A nanobody against a bacterial DUF5519 family protein

The target, a DUF5519 family protein from bacteria or possibly one domain of it: MSNLKLNLVTALERIPGITHQPWPERDDGFSTIHFHDREIAHFHNFNEIDLRLGRRLIKQEKLTPPTDSIHHPKRSANSQFLEMRFTQTQDIQRIVHLVKLLTGMAGA

The starting binder, a nanobody (VHH) of 115 residues: QVQLVESGGALVQPGGSLRLSCAASGFTVSDVPTRWYRQAPGKEREWVAGMPTDPDDKSYEDSVKGRFTISRDDARNTVYLQMNSLKPEDTAVYYCNVLIRREYWGQGTQVTVSS

Predicted structure:
């Protein structure tokens, strides 16, 4: 597990109701993030996360996916999912903020 | 209560096709990752296919890529495994699995590929 993914998972698990579920059969960095009983995100690899944010939050935060996506090159503009890359600490902080907005924990 | 029931296992000739079903209750299949595993006699259980809540993120074990397709029917709360071009080495008990806070398993369905 890369240091960046570990840091992001650690920060996310501090949000009440958030758990990380490893997929030990996978060696490519795939794993899932849950809020209570629901999957709300999963990692494609050690530097990419796919977030189930819903269309309203994606539009509100003016989020756009990477233009060179490998996993979702044809993803609809109406998708409830947003792919994000994280290569530095600021990216981690941004992802944590979005998850807090999604779970209603913004400002907590 | 979470419950998973697999069905559709059968004896089939090499090159044939089967569709396995996993009927779910106690949760909504579109809200959680769903997976298929298999266990052949004398071997460890191995992961076959997985689908997070975005069905575009399906993934497969290398030996089944291009032959097997995981899918779901949200109206029936059911997960499927379509198996094409079956080979004798696909002979196994097939299990569905969900990731909620922990893993839940069905009892399995037997698939036998033999001439």

Residues are numbered sequentially along each chain, without an antibody numbering scheme. All structures and effects on binding described here were computed, and none was measured in a laboratory.

The site on the target combined strand residues, including Q21, H34, R38, E39, H42, H44, D50, R52 and F81, with loop residues such as W23, E25, R26, F30, H36, D37, H72 and R75. It was rich in histidines and charges, with a few aromatic surfaces. All three CDR loops of the nanobody reached it, as did framework residues Y37 and W47. Each mutant was made from the best design so far, called the parent sequence, and compared with it. Edited positions always belong to the binder.

The first mutant changed P to T at position 52 and T to N at position 53, both in CDR2. The proline had rested on target F30 and H42, while the threonine lay against target E39 and hydrogen-bonded to it through the backbone. Predicted affinity decreased, and the parent sequence was kept. No reliable pose emerged, so neither edit could be singled out.

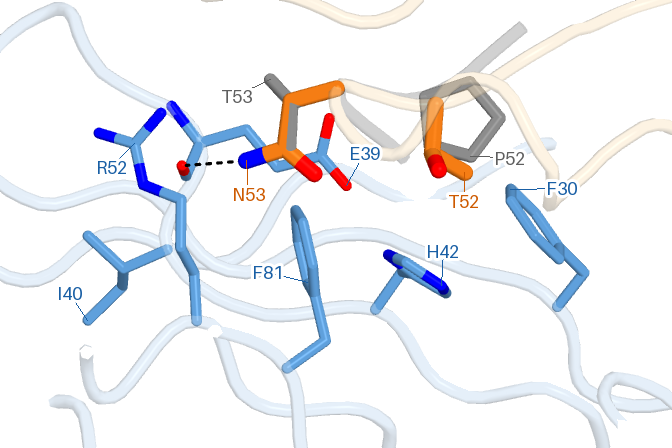
The edits at positions 52 and 53 near target F30, E39 and H42, with old side chains gray, new ones orange and target residues blue. In every panel, a dashed line is a polar contact in that particular model; the text counts only contacts that most of the models share.

Next came T to W at position 53 and D to G at position 57. Binder T53 had touched target E39, and binder D57 had hydrogen-bonded to target H42, H44 and H72. The pair lowered predicted affinity and was dropped. The binding geometry was uncertain, but tryptophan may have been too bulky, and glycine has no side chain to offer the histidines.

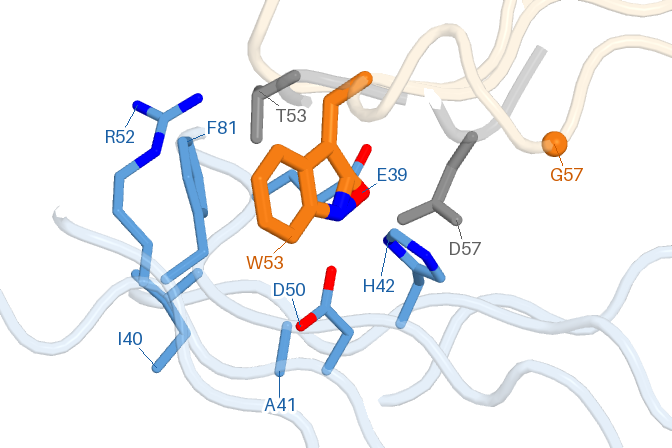
T to W at position 53 and D to G at position 57, with target E39, H42 and F81.

Another mutant combined P to H at position 52 with L to K at position 99, in CDR3. The proline had contacted target F30 and H42, and the leucine target Q21 and W23. Predicted affinity fell, and the complex could not be modelled with confidence. Both edits put polar groups where nonpolar side chains had met aromatic rings, which may have been costly.

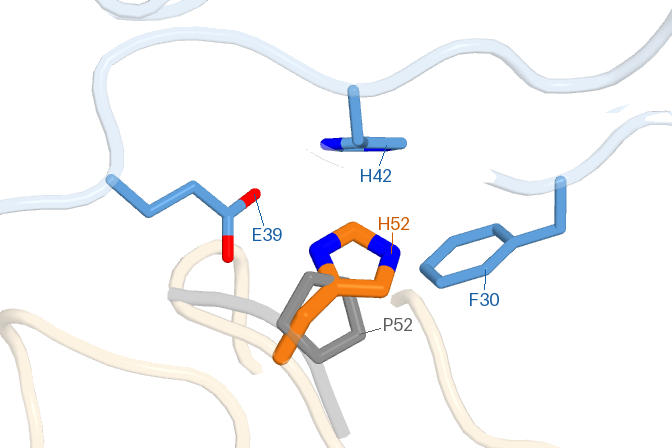
P to H at position 52, with target F30, E39 and H42.

D to W at position 31, in CDR1, was paired with G to R at position 50. The aspartate had lain against target R38, formed a salt bridge with target R52 and shared a backbone hydrogen bond with target E39. The glycine had only grazed target W23. A decrease in predicted affinity followed, with no dependable pose. Loss of the salt bridge or crowding by two large side chains could have been responsible.

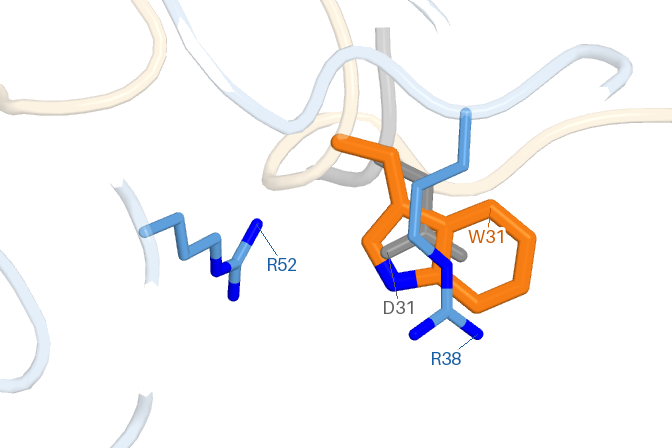
D to W at position 31, with target R38 and R52.

The following mutant carried G to P at position 50 and T to V at position 53, replacing the residues beside target W23 and E39, respectively. It too had lower predicted affinity, and its placement was unresolved. Proline restricts a backbone that glycine leaves flexible, and valine keeps the shape of threonine without its hydroxyl, so either might have mattered.

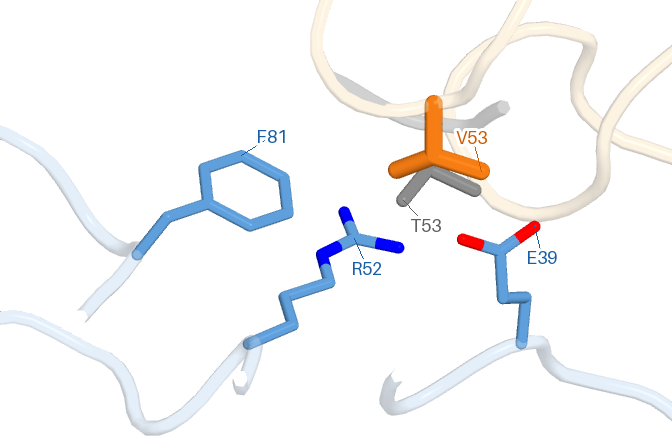
T to V at position 53, with target E39, R52 and F81.

V to I at position 32 was then tried alone. The valine had made only glancing contact with target D37 and E39. Predicted affinity decreased, and no trustworthy pose was found. Such faint contacts did not explain the result, though the extra carbon may have disturbed the shape of CDR1.

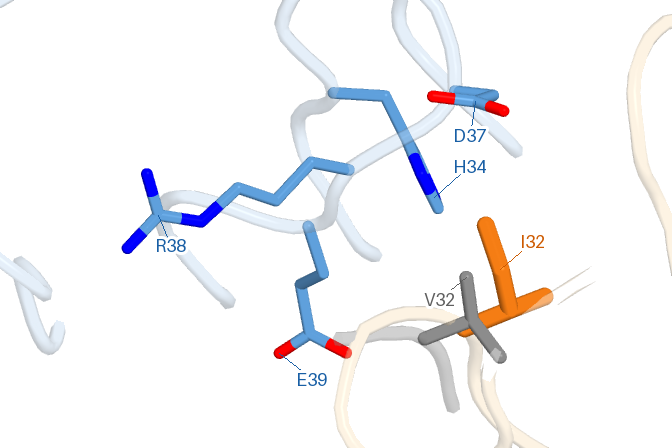
V to I at position 32, with target H34, D37, R38 and E39.

V to L at position 32 came together with D to N at position 57. The valine had sat at the margin of target D37 and E39, and the aspartate among target H42, H44 and H72. Again predicted affinity went down without a convincing pose, leaving the starting design as the parent sequence. A second decrease with a larger residue at 32 hinted at limited room, although the edit at 57 could also have contributed.

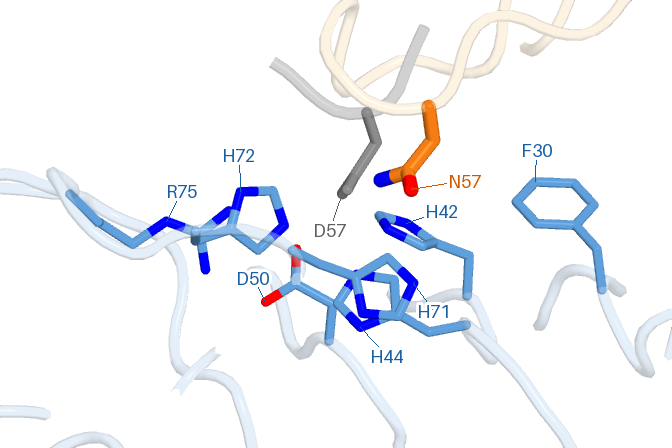
D to N at position 57, with target H42, H44, D50 and H72.

The next edits were T to V at position 34 and D to T at position 57. Binder T34 had no persistent contact with the target. Binder D57 had bonded to the histidines but also lay near the like charge of target D50. Predicted affinity increased, and this mutant became the parent sequence. The new threonine kept a hydrogen bond to target H72, while the valine stayed out of contact. Relief of charge repulsion or better support for CDR1 might have helped, but the pairing could not separate them.

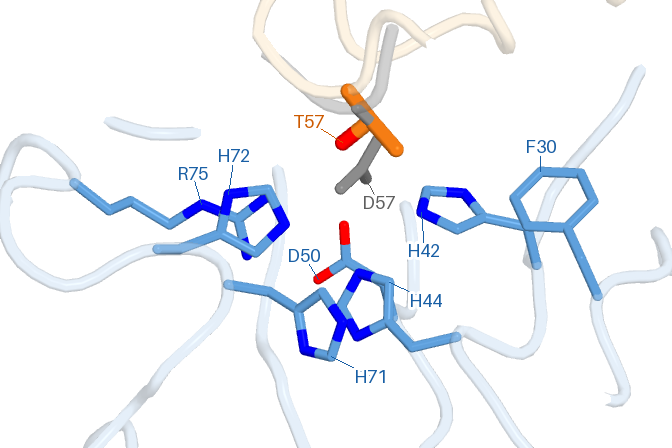
D to T at position 57, with target H42, H44, D50 and H72.

On that background, T to Y at position 53 was combined with T to I at position 57. These threonines had hydrogen-bonded to target E39 and H72, respectively. Predicted affinity dropped sharply, and both edits were discarded. With no credible pose to inspect, one could only infer that larger, more hydrophobic side chains suited this polar patch poorly.

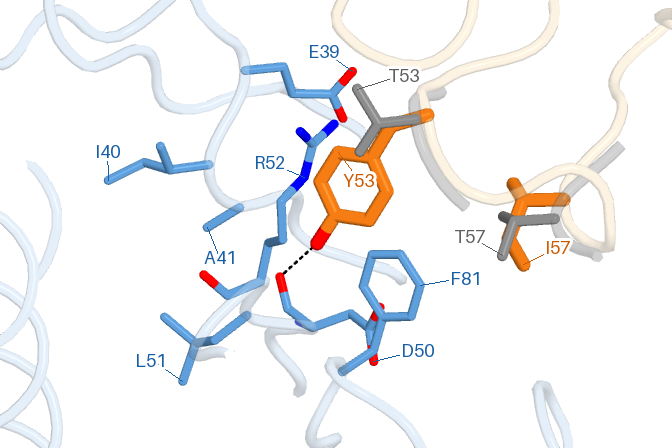
T to Y at position 53 and T to I at position 57, with target E39, D50 and F81.

A single edit followed, I to A at position 100 in CDR3, where the isoleucine had pressed against target D37. The increase in predicted affinity was large, and the alanine was carried forward. It still touched target D37, and the neighboring binder R101 gained a backbone hydrogen bond to that residue. Removing hydrophobic bulk beside a carboxylate probably let the loop settle closer.

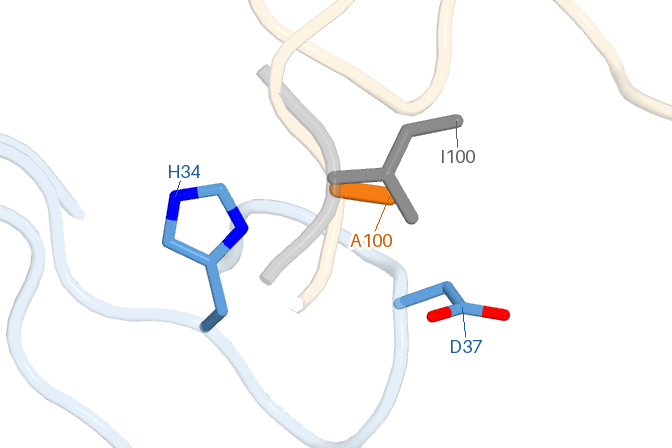
I to A at position 100, with target H34 and D37.

T to N at position 53 was now tested by itself, replacing the threonine that lay against target E39. Predicted affinity was essentially unchanged, so the parent sequence stayed. The asparagine kept the backbone hydrogen bond, added a bond to the backbone of target E39 and reached target F81. Binder S30 also gained a backbone hydrogen bond to target R52. Extra contacts therefore did not guarantee a gain, perhaps because burying a polar group has its own cost.

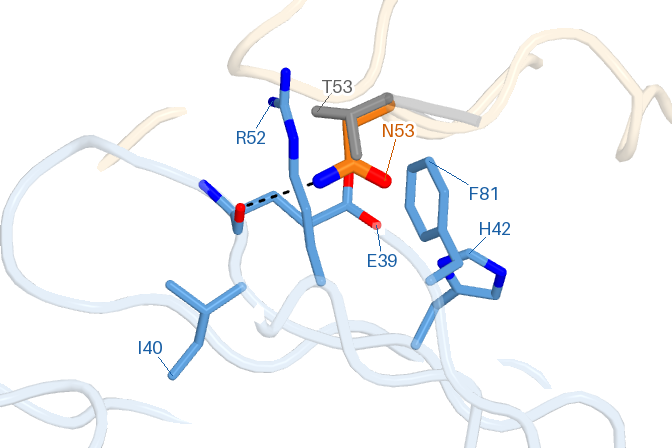
T to N at position 53, with target E39, H42, R52 and F81.

The next mutant changed D to Q at position 31 and L to S at position 99. The aspartate had formed the salt bridge with target R52, and the leucine had covered target Q21 and W23. A large decrease in predicted affinity ruled the pair out. Glutamine kept the contacts with target R38 and E39 but lost the salt bridge, while serine hydrogen-bonded to target Q21 and no longer reached W23. Binder R101 also lost its backbone bonds to target Q21 and D37, and binder P52 its contact with target H42. The two edits seemed to have loosened the interface well beyond their own positions.

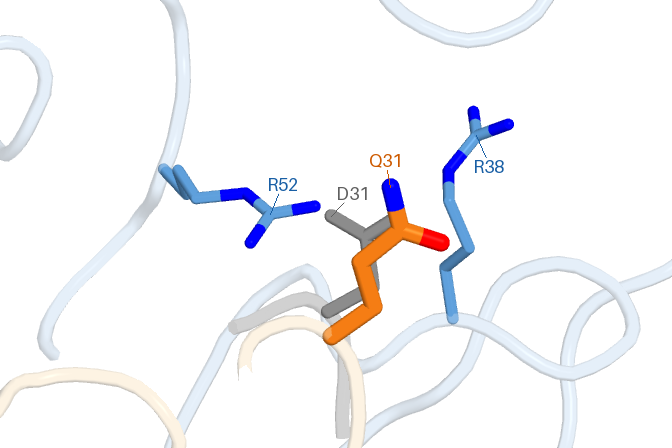
D to Q at position 31, with target R38 and R52.

T to N at position 53 was then joined by T to D at position 57. In the parent sequence, T53 contacted target E39, while T57 now only brushed target F30, H42, H44 and H72. Predicted affinity rose, and both edits entered the parent sequence. The aspartate restored hydrogen bonds to all three histidines, despite the nearby target D50. The asparagine bonded to target E39 and H42 and touched F81, and binder S30 again bonded to target R52. Since asparagine alone had been neutral, the gain probably needed the aspartate, perhaps with both organizing around target H42. This also suggested that V34 had driven the earlier gain, though it was never tested alone.

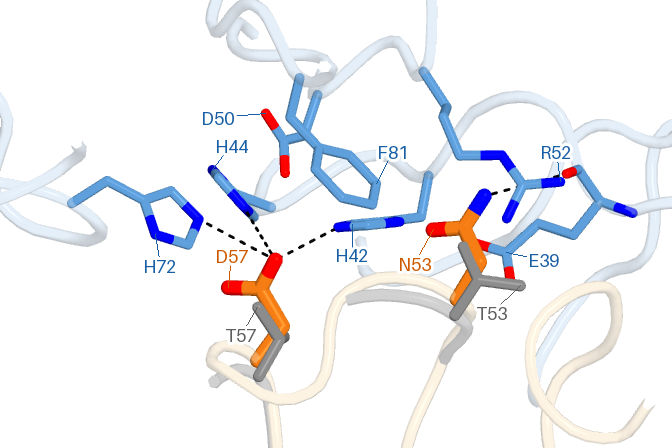
T to N at position 53 and T to D at position 57, with target E39, H42, H44 and H72.

P to R at position 33 was tried with N to R at position 53. The proline had nestled among target W23, T32, H34 and E39, and the asparagine had engaged target E39, H42 and F81. Predicted affinity decreased steeply, and no well-defined pose remained. Arginine might pair with a glutamate in principle, but these close-fitting positions probably lacked room for it.

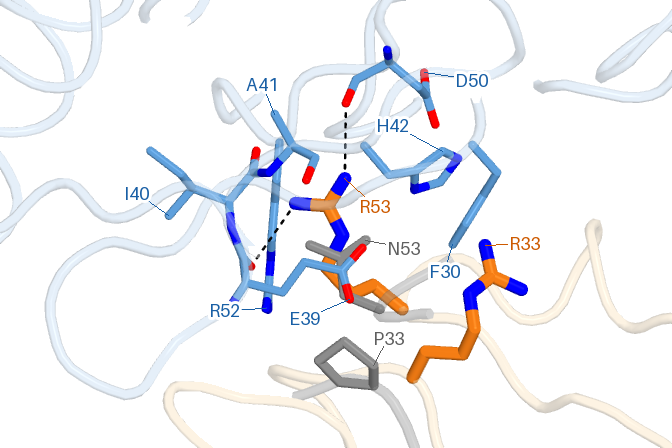
P to R at position 33 and N to R at position 53, with target F30, E39 and H42.

Another mutant paired P to N at position 52 with N to R at position 53, replacing the proline on target F30 and H42 and the asparagine bonded to target E39 and H42. The loss in predicted affinity was again large, and the pose uncertain. Every replacement of binder P52 had accompanied a decrease, consistent with a role in shaping CDR2, although each came with a second edit.

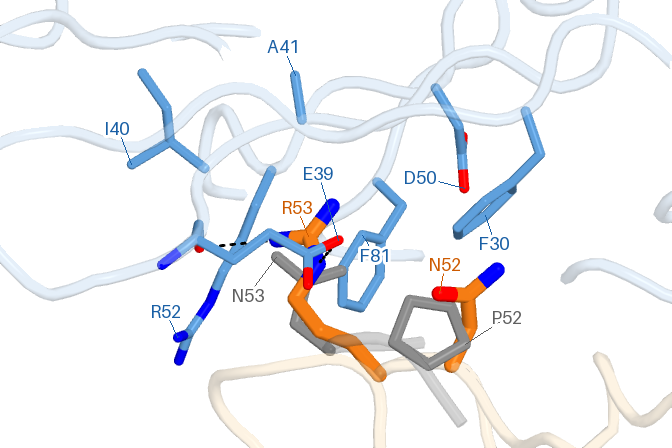
P to N at position 52 and N to R at position 53, with target F30, E39 and F81.

V to S at position 34 was combined with N to S at position 53. The valine had no lasting target contact, whereas the asparagine reached target E39, H42 and F81. Predicted affinity declined, and the parent sequence was retained. Serine at 53 bonded only to target E39, serine at 34 stayed out of contact, and binder P33 lost its contact with target T32. Shorter reach at 53 or weaker support for CDR1 may have been the cause.

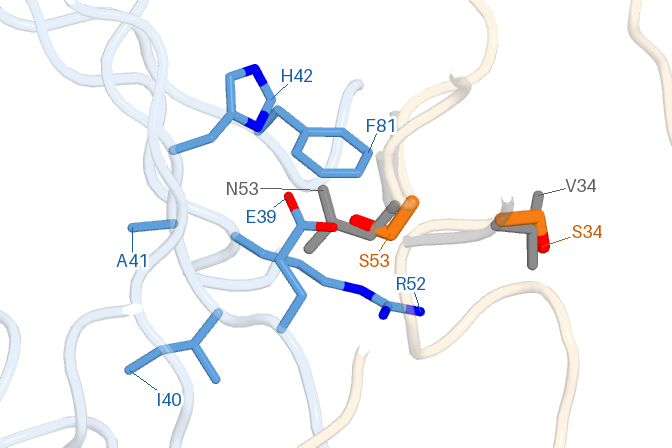
V to S at position 34 and N to S at position 53, with target E39, H42 and F81.

F to Y at position 27 came with D to K at position 31. The phenylalanine had leaned on target D37, and the aspartate had engaged target R38, E39 and R52. This mutant showed a decrease in predicted affinity and was set aside. Tyrosine added a hydrogen bond to target D37, but lysine kept only the backbone bond to target E39. The bonds from binder S30 to target R52 and from binder N53 to target H42 also disappeared. A positive charge beside two arginines plausibly outweighed the new bond.

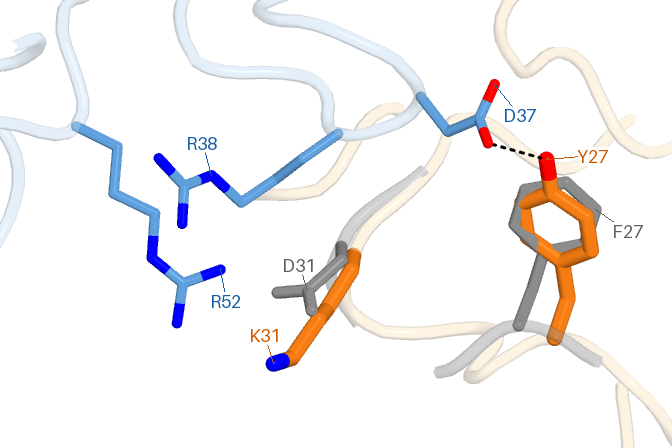
F to Y at position 27 and D to K at position 31, with target D37, R38 and R52.

The best design overall was the mutant that brought N53 and D57 together: QVQLVESGGALVQPGGSLRLSCAASGFTVSDVPVRWYRQAPGKEREWVAGMPNDPDDKSYEDSVKGRFTISRDDARNTVYLQMNSLKPEDTAVYYCNVLARREYWGQGTQVTVSS

It differed from the start by T to V at position 34, T to N at position 53 and I to A at position 100. Its predicted affinity was far higher, and its interface was modelled with confidence.

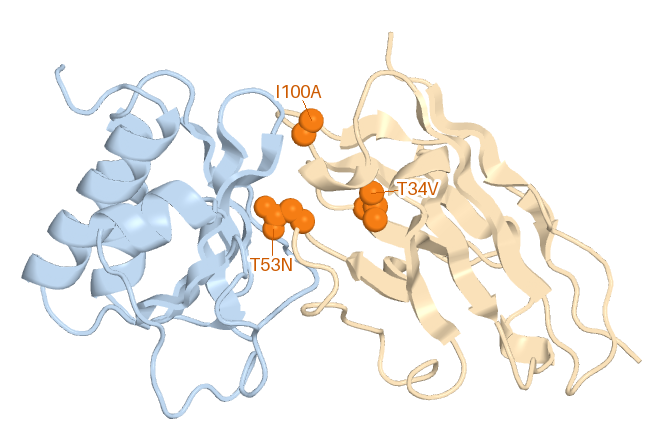
The whole final complex, with the target pale blue, the binder pale orange and side chains that differ from the start as orange spheres.

For this target, the predictions favored a small side chain at binder position 100, where the CDR3 backbone approached target Q21 and D37, and this was the clearest single lesson. They favored aspartate at 31 facing target R38 and R52, and asparagine at 53 together with aspartate at 57 to engage target E39 and the histidine cluster. Prolines at 33 and 52 and leucine at 99 supplied nonpolar contact with target W23 and F30, and valine was preferred at 32 and, less certainly, at 34. The predictions argued against bulky residues at 53, loss of the negative charge at 31, polar replacements at 33, 52 and 99, and replacing the glycine at 50, though all of these warnings rested on paired edits.